Target, a UBP-type domain-containing protein from the Terrabacteria group (possibly a single domain of it): MTVRTDPHLALVRPVTPRAPGCEECLATRSPWVHLRLCLTCGHVGCCDSSPNRHARRHAAADGHPIVASLEPGEDWRWCFVHEAFV

Starting design, a 91-residue minibinder: KYKVKLEPHRQHYTNAYFAVFEIIEIENGKYRVYPYSVTKEVKSEKALKKFEKIAGKKEKELNNIIKNIEDIKEVKKIVEKKAEEIVKEIQ

Backbone model:
């Protein structure tokens, strides 16, 4: 797996997940498949394979493009702007 | 290199069923799930069980198709097309 340098890594902060599932899906009782953690603010959103893709929406709306996976055994980070592992 | 794993997913909060086509990148003896997977909601547990029965065969077919493809955008396109076909077959 190729990991690249990304200027958006400057936006990464120490964060704690804000919710036990996708925040927006919980509020609307909508399903998700996998979860992503916003590494800037702690937002928990559903992945791009989910019906609602809230992690991508949050990244765009708040300018927080760097996420980590919240799935067991997954230790990668992703930049939604550059569409790459970081 | 990429591989695809076909997985049933049951979302208990909403009683929703998904056929998940996870794109896996393999490098240096480790692998990770690509953060974008192809997922299709299916209408019932019965449909999902049909998916489970054919998943091994379809997975082998897909992995043979994508085995030499380096472009993730092309892999996603191929997987999406196959996912649509499979979901029509099981429903």
């Amino acid at each position: 797996m190729t990991v690249r340098t990304d200027p958006h890594l400057a936006l990464v902060r120490p964060v704690t997940p804000r919710a036990p599932g996708c925040e927006e899906c919980l509020a609307t009782r909508s399903p998700w498949v996998h979860l992503r953690l916003c590494l800037t603010c702690g937002h928990v959103g559903c992945c791009d394979s989910s019906p609602n893709r809230h992690a991508r929406r949050h990244a765009a709306a708040d300018g927080h493009p760097i996420v980590a996976s919240l799935e067991p055994g997954e230790d990668w980070r992703w930049c939604f702007v550059h569409e790459a592992f970081v | 290199k990429y591989k695809v794993k076909l997985e049933p997913h049951r979302q208990h909060y909403t009683n929703a069923y998904f056929a998940v086509f996870e794109i896996i990148e393999i490098e240096n003896g480790k692998y990770r799930v690509y953060p974008y997977s192809v997922t299709k909601e299916v209408k019932s547990e019965k449909a999902l069980k049909k998916f489970e029965k054919i998943a091994g065969k379809k997975e082998k077919e897909l992995n043979n198709i994508i085995k030499n493809i380096e472009d993730i955008k092309e892999v996603k396109k191929i997987v999406e097309k196959k996912a649509e076909e499979i979901v029509k077959e099981i429903q």

The site on the target combined strand residues, including W76, W78, E83 and F85, with the N-terminus and loops carrying R29 to H34, D48, S49, P51 and E74. All structures and binding outcomes below came from computation, and none was measured. The starting design, which had no reliable predicted pose, was the first incumbent, meaning the best design so far.

## Step 1

Q11D+F18Y+K73R ranked lower than the start. The mutations lay in the binder's first strand, second strand and second helix, respectively. Neither design could be placed reliably, so contacts did not explain the drop.

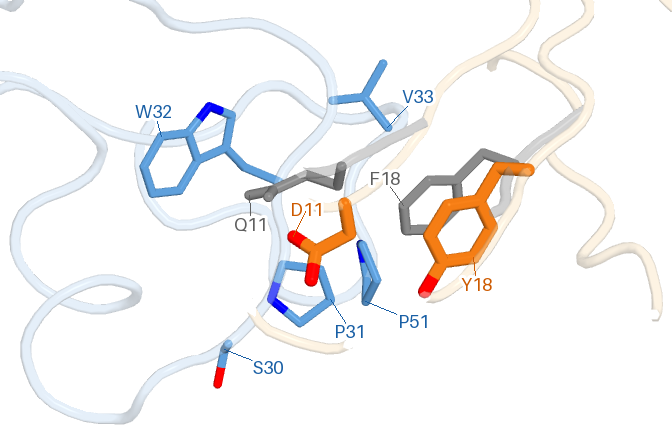
F18Y and Q11D, with old side chains in gray, new ones in orange, and target S30, P31, W32, V33 and P51 in blue. Throughout, dashed lines are the polar contacts of just the one model drawn; a bond that most other predictions lack is treated as absent in the text.

## Step 2

Y13V left the rank about unchanged and was not kept. The new valine, in a binder loop, only grazed target W32.

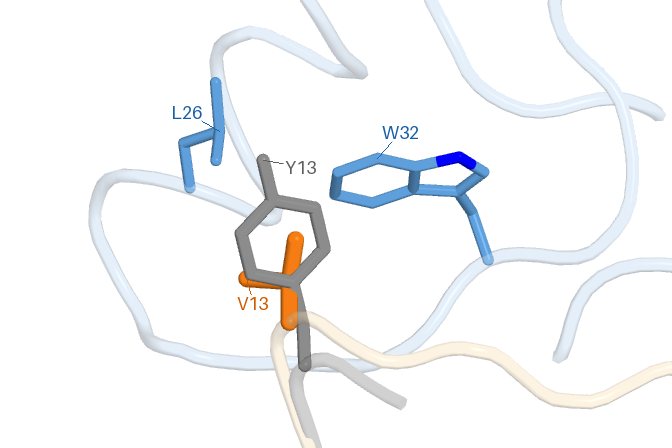
Y13V with target L26 and W32.

## Step 3

T14Y+F18Y+Y34M ranked lower. It altered two binder loops and the second strand, but the pose stayed uncertain and no single mutation could be blamed.

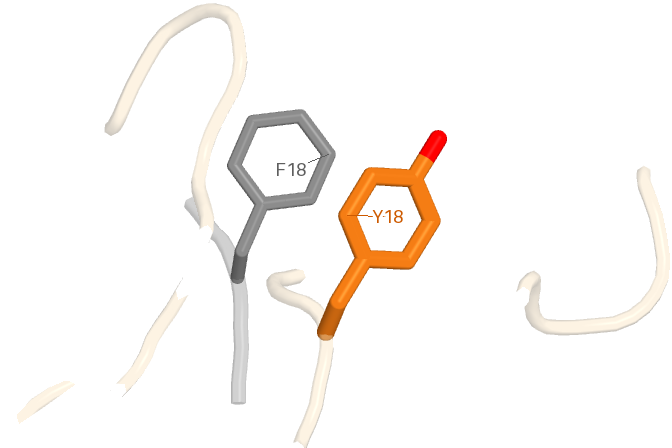
F18Y, with the old binder overlaid on the new pose and no target residue near enough to draw.

## Step 4

With Q11N+I24F+Y36D, the design ranked about level with the start, which remained the incumbent. These two strand mutations and an acidic loop residue still gave no dependable pose.

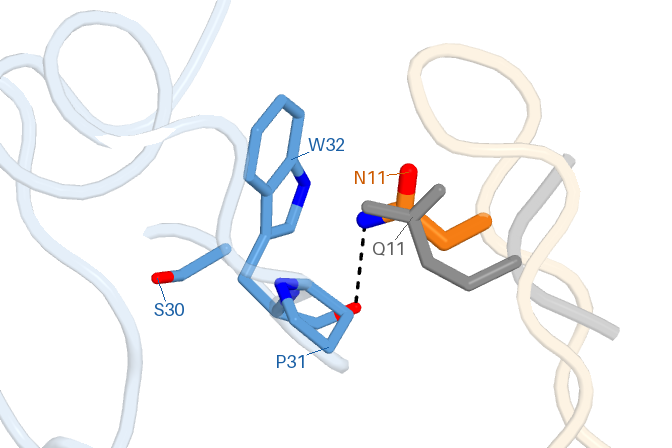
Q11N with target S30, P31 and W32.

## Step 5

T14L+E27L+K30L ranked lower. Leucine replaced polar residues in a loop and in the second and third strands, but there was no settled interface from which to infer a cause.

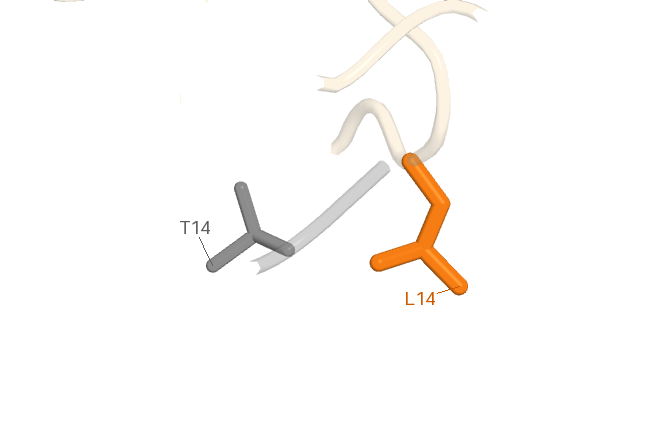
T14L, with the old binder overlaid on the new pose and no target residue in drawing range.

## Step 6

Y34H ranked higher and became the incumbent. A defined pose now appeared, with this loop histidine against target W78 and F85. Its smaller ring may have fitted that aromatic surface more easily than tyrosine did, although the earlier pose was too uncertain for comparison.

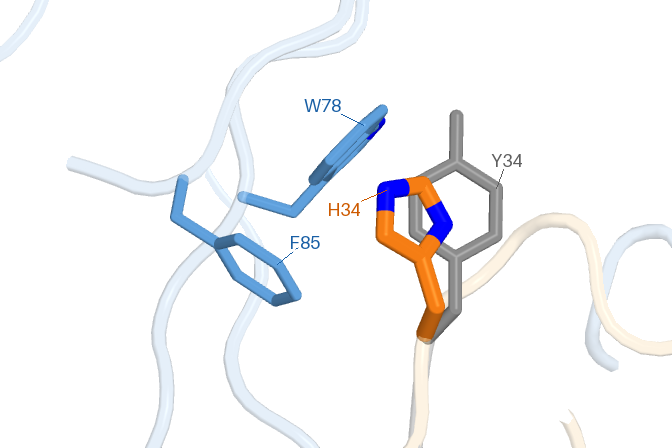
Y34H with target W78 and F85.

## Step 7

Adding Y13W+S37Y gave a design that ranked far lower. In the incumbent, binder Y13 had no consistent partner, while binder S37 made a backbone hydrogen bond to target S49. The variant could not be placed reliably. Bulk at loop position 37 may have disturbed that bond, but neither mutation was tested alone.

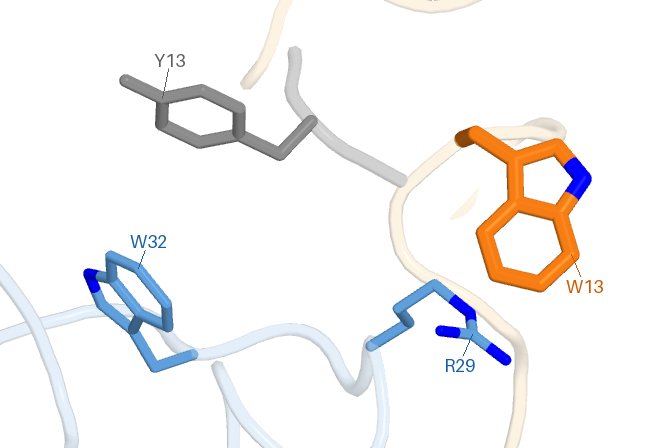
Y13W, with the variant overlaid on the earlier pose, beside target R29 and W32.

## Step 8

A16P ranked lower. Binder A16, in the second strand, had rested against target P31, and with proline the pose became uncertain. Proline restricts the backbone and lacks an amide hydrogen, so it probably distorted the strand.

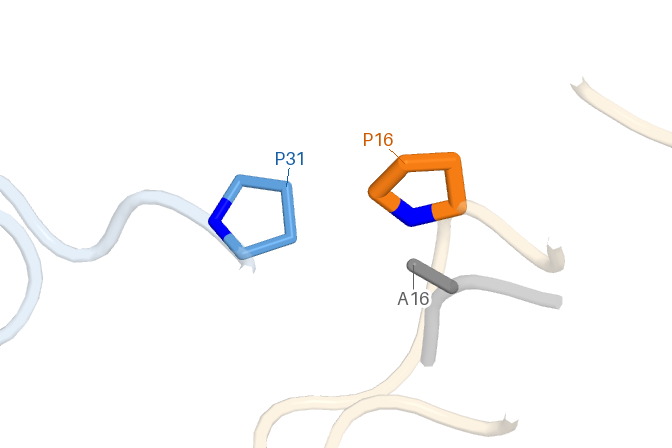
A16P with target P31.

## Step 9

E25K made little difference to the rank and was not retained. In the second strand, glutamate had only brushed target F85, whereas lysine packed against it. The tolerated reversal suggested that charge mattered little here in this incumbent.

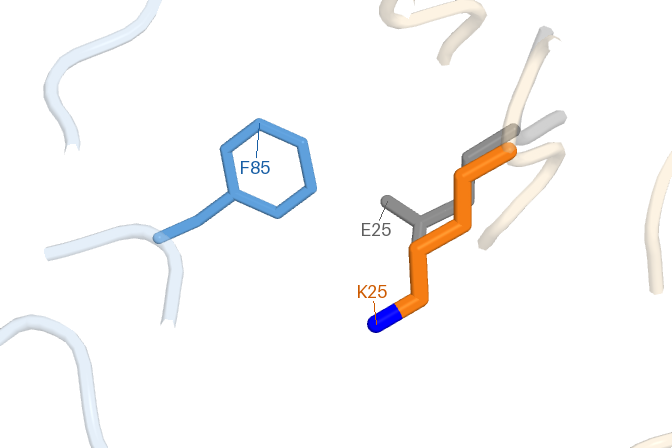
E25K with target F85.

## Step 10

Y31E+Y36K ranked far higher, and both mutations were carried forward. Binder Y36 had packed against target W78 and hydrogen-bonded to target E83. Lysine at this loop position formed a salt bridge with E83 instead. In the third strand, binder Y31 had lacked a steady partner, and E31 just reached target M1.

Elsewhere, binder Q11 gained packing against target W32, and binder E25 and E27 against target M1. The charge pair was a plausible contributor, but the two mutations were not separated.

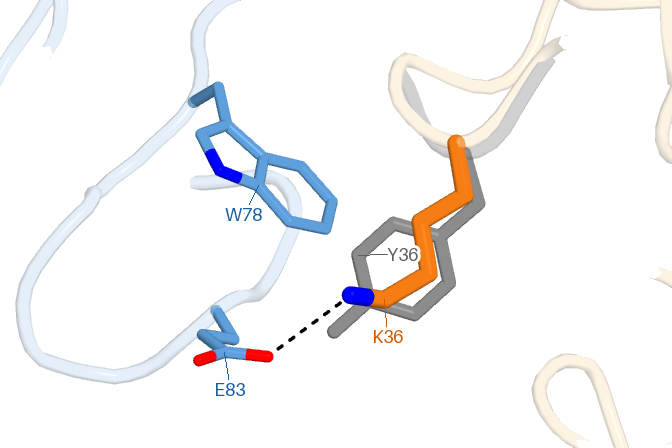
Y36K with target W78 and E83.

## Step 11

T14V+V33P ranked far lower than the new incumbent. Binder loop residue 14 shifted from target S30 and P31 to R29 and P31. In the third strand, proline kept the valine's packing against target E74 but lost its backbone hydrogen bond to target W76. Binder H9 and Y13 gained contacts around target W32, while binder E25, E27 and R32 lost contacts with the target's N-terminus.

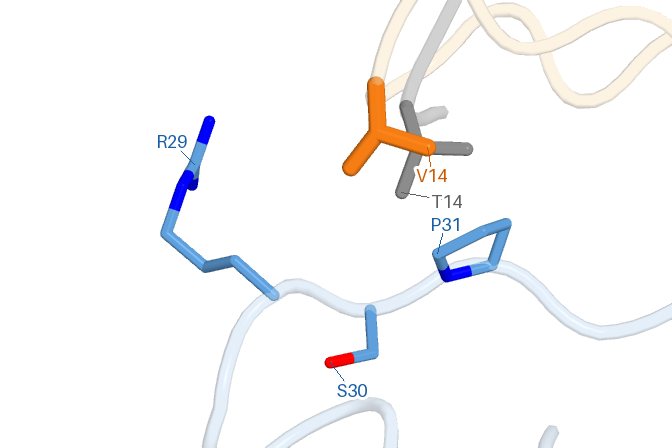
T14V with target R29, S30 and P31.

## Step 12

V33P alone also ranked far lower, so it was sufficient for a large drop. Packing against target E74 again survived, and the backbone bond to target W76 again vanished, consistent with proline's inability to donate a hydrogen bond. Binder E25 and E27 came away from target M1, and binder K36 lay near the like charge of target R56.

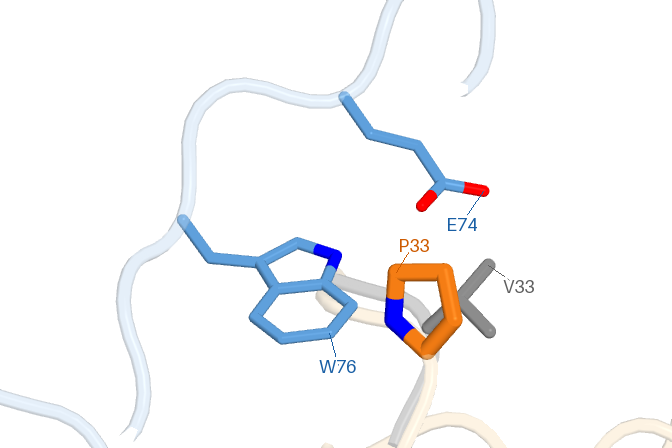
V33P with target E74 and W76.

## Step 13

The E27F+V33N variant ranked far lower. Asparagine preserved the backbone bond to target W76 and the packing against target E74, and added a hydrogen bond to E74. Binder E27 had packed against target M1 and T2 and hydrogen-bonded to T2, whereas phenylalanine made no lasting contact. Binder E25, K30 and R32 also lost target M1. Release of the N-terminus was a likely cost, although asparagine, a weaker strand former than valine, may have contributed.

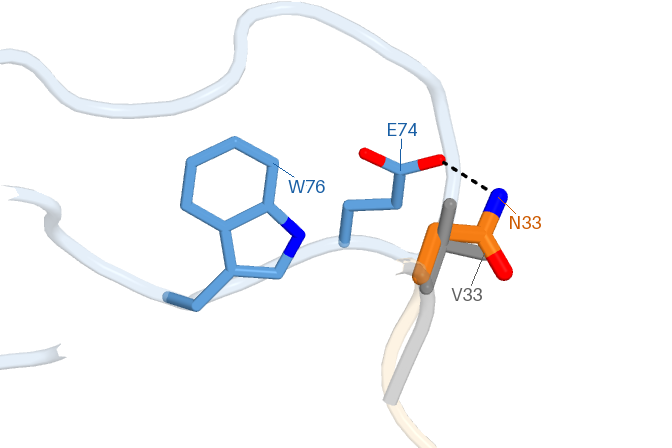
V33N with target E74 and W76.

## Step 14

Q11W ranked far lower. Both side chains packed against target P31 and W32 from the first strand, but only glutamine hydrogen-bonded to the W32 backbone. Binder H9 switched its hydrogen bond from the backbone of target V33 to that of W32, and binder T14 lost its packing. The indole probably displaced its neighbours without replacing the amide's bond.

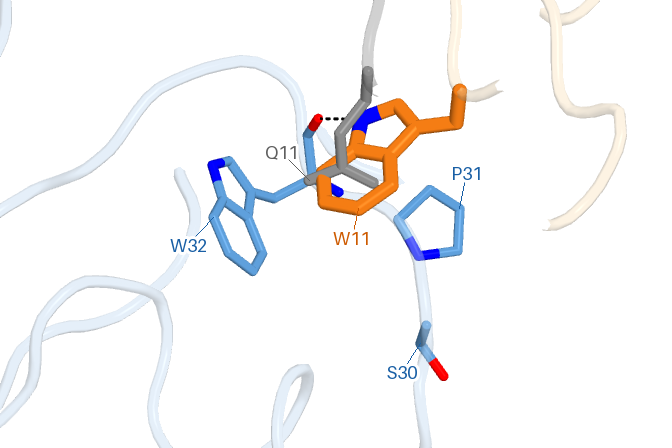
Q11W with target S30, P31 and W32.

## Step 15

T14V+K30A+T39A ranked higher and replaced the incumbent. Binder V14 packed against target R29 and P31, where threonine had met S30 and P31. The strand alanines kept their predecessors' partners: target M1 for A30, and target V33 and S49 for A39.

Binder H9 gained a hydrogen bond to the target W32 backbone, while binder Y13 bonded to the target S30 backbone and packed against W32. The same gains had accompanied T14V in step 11, suggesting that valine reseated this loop. The rise in rank could still not be assigned to one mutation.

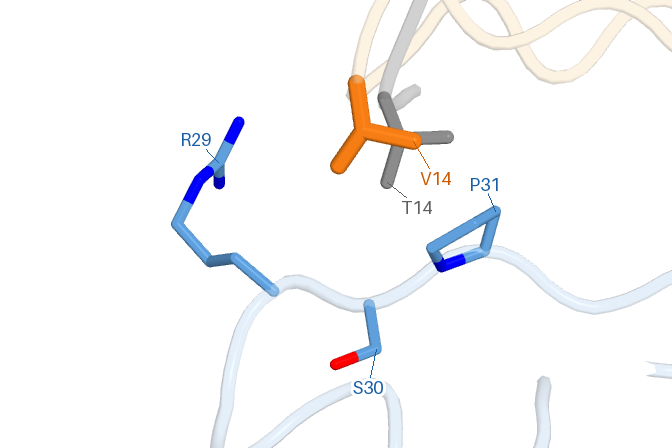
T14V with target R29, S30 and P31.

## Step 16

With H9I+E22Q+K36N, the design ranked lower. In the first strand, isoleucine packed against target V33 and H34 but could not reproduce histidine's hydrogen bonds to the target backbone. Binder N36 gave up the salt bridge with target E83 and only skimmed target D48 and W78. E22Q removed a like-charge approach to target E74, but any relief was apparently outweighed by the lost polar contacts.

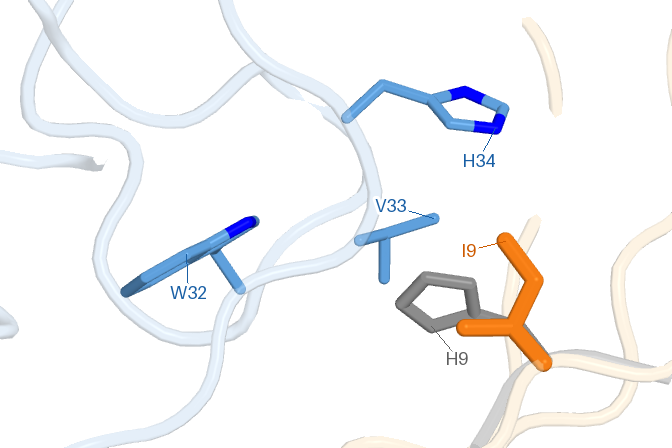
H9I with target W32, V33 and H34.

## Step 17

E25V+R32L ranked far lower. Binder E25 had packed against target M1, and binder R32, in the third strand, had spanned target M1, W76 and F85 while hydrogen-bonding to the T2 backbone. Neither replacement held a contact, and binder E27 lost its bonds to target T2. Losing arginine's reach and polar tip was a plausible cause, though it was not isolated.

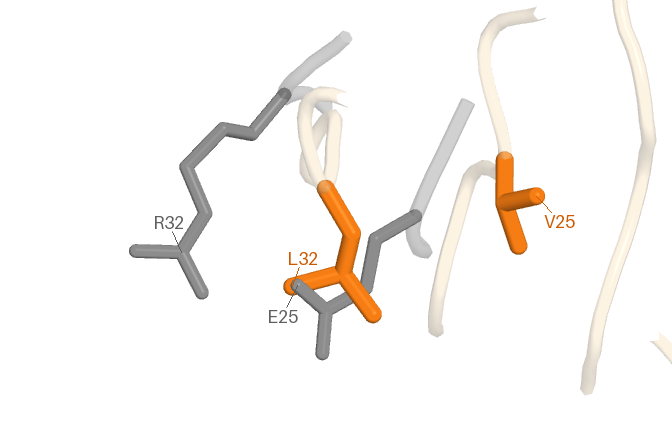
R32L and E25V, with the old binder overlaid on the new pose and no target residue close enough to show.

## Step 18

E31D ranked far lower. Binder E31 had only grazed target M1, and the shorter aspartate had no steady partner. Binder E27 lost its bond to the target T2 backbone, and binder A30 lost target M1. The direct contact was too slight to explain the drop, which may have reflected these neighbouring losses.

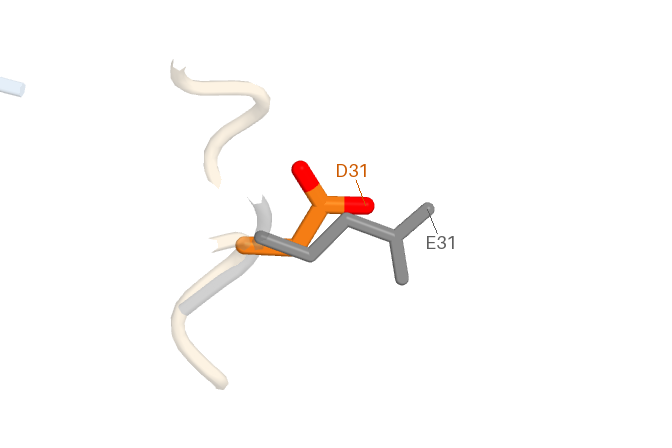
E31D, with no target residue near enough to draw.

## Final design

The highest-ranked design was the incumbent from step 15: KYKVKLEPHRQHYVNAYFAVFEIIEIENGAERVHPKSVAKEVKSEKALKKFEKIAGKKEKELNNIIKNIEDIKEVKKIVEKKAEEIVKEIQ

It carried T14V+K30A+Y31E+Y34H+Y36K+T39A, ranked far higher than the start, and had a confidently predicted interface.

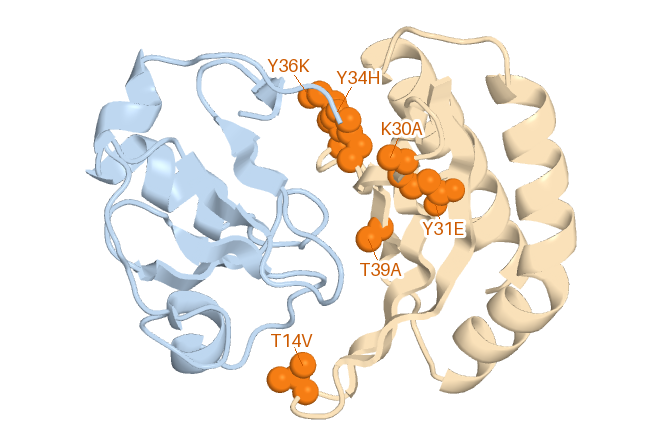
The final complex, with the target in pale blue, the binder in pale orange, and side chains that differ from the start as orange spheres.

The predictions favored an interface centred on binder residues 32 to 37. R32 reached target M1, W76 and F85, and the compact rings of binder H34 and P35 lay against target W78 and F85. Binder V33 and S37 made backbone bonds to target W76 and S49, and the positive K36 paired with target E83.

Along the target loop from R29 to V33, the favored binder offered hydrogen-bonding side chains at H9, Q11 and Y13, with nonpolar packing from V14, A16, F18 and A39. At the target's N-terminus, it kept a hydrogen-bonding glutamate at binder position 27, and glutamate rather than aspartate at 31.

Single mutations argued against proline at binder positions 16 and 33, tryptophan at 11 and tyrosine at 34. Combined mutations suggested, less firmly, avoiding bulk at 37 and hydrophobic replacements for the polar side chains at 9, 27 and 32.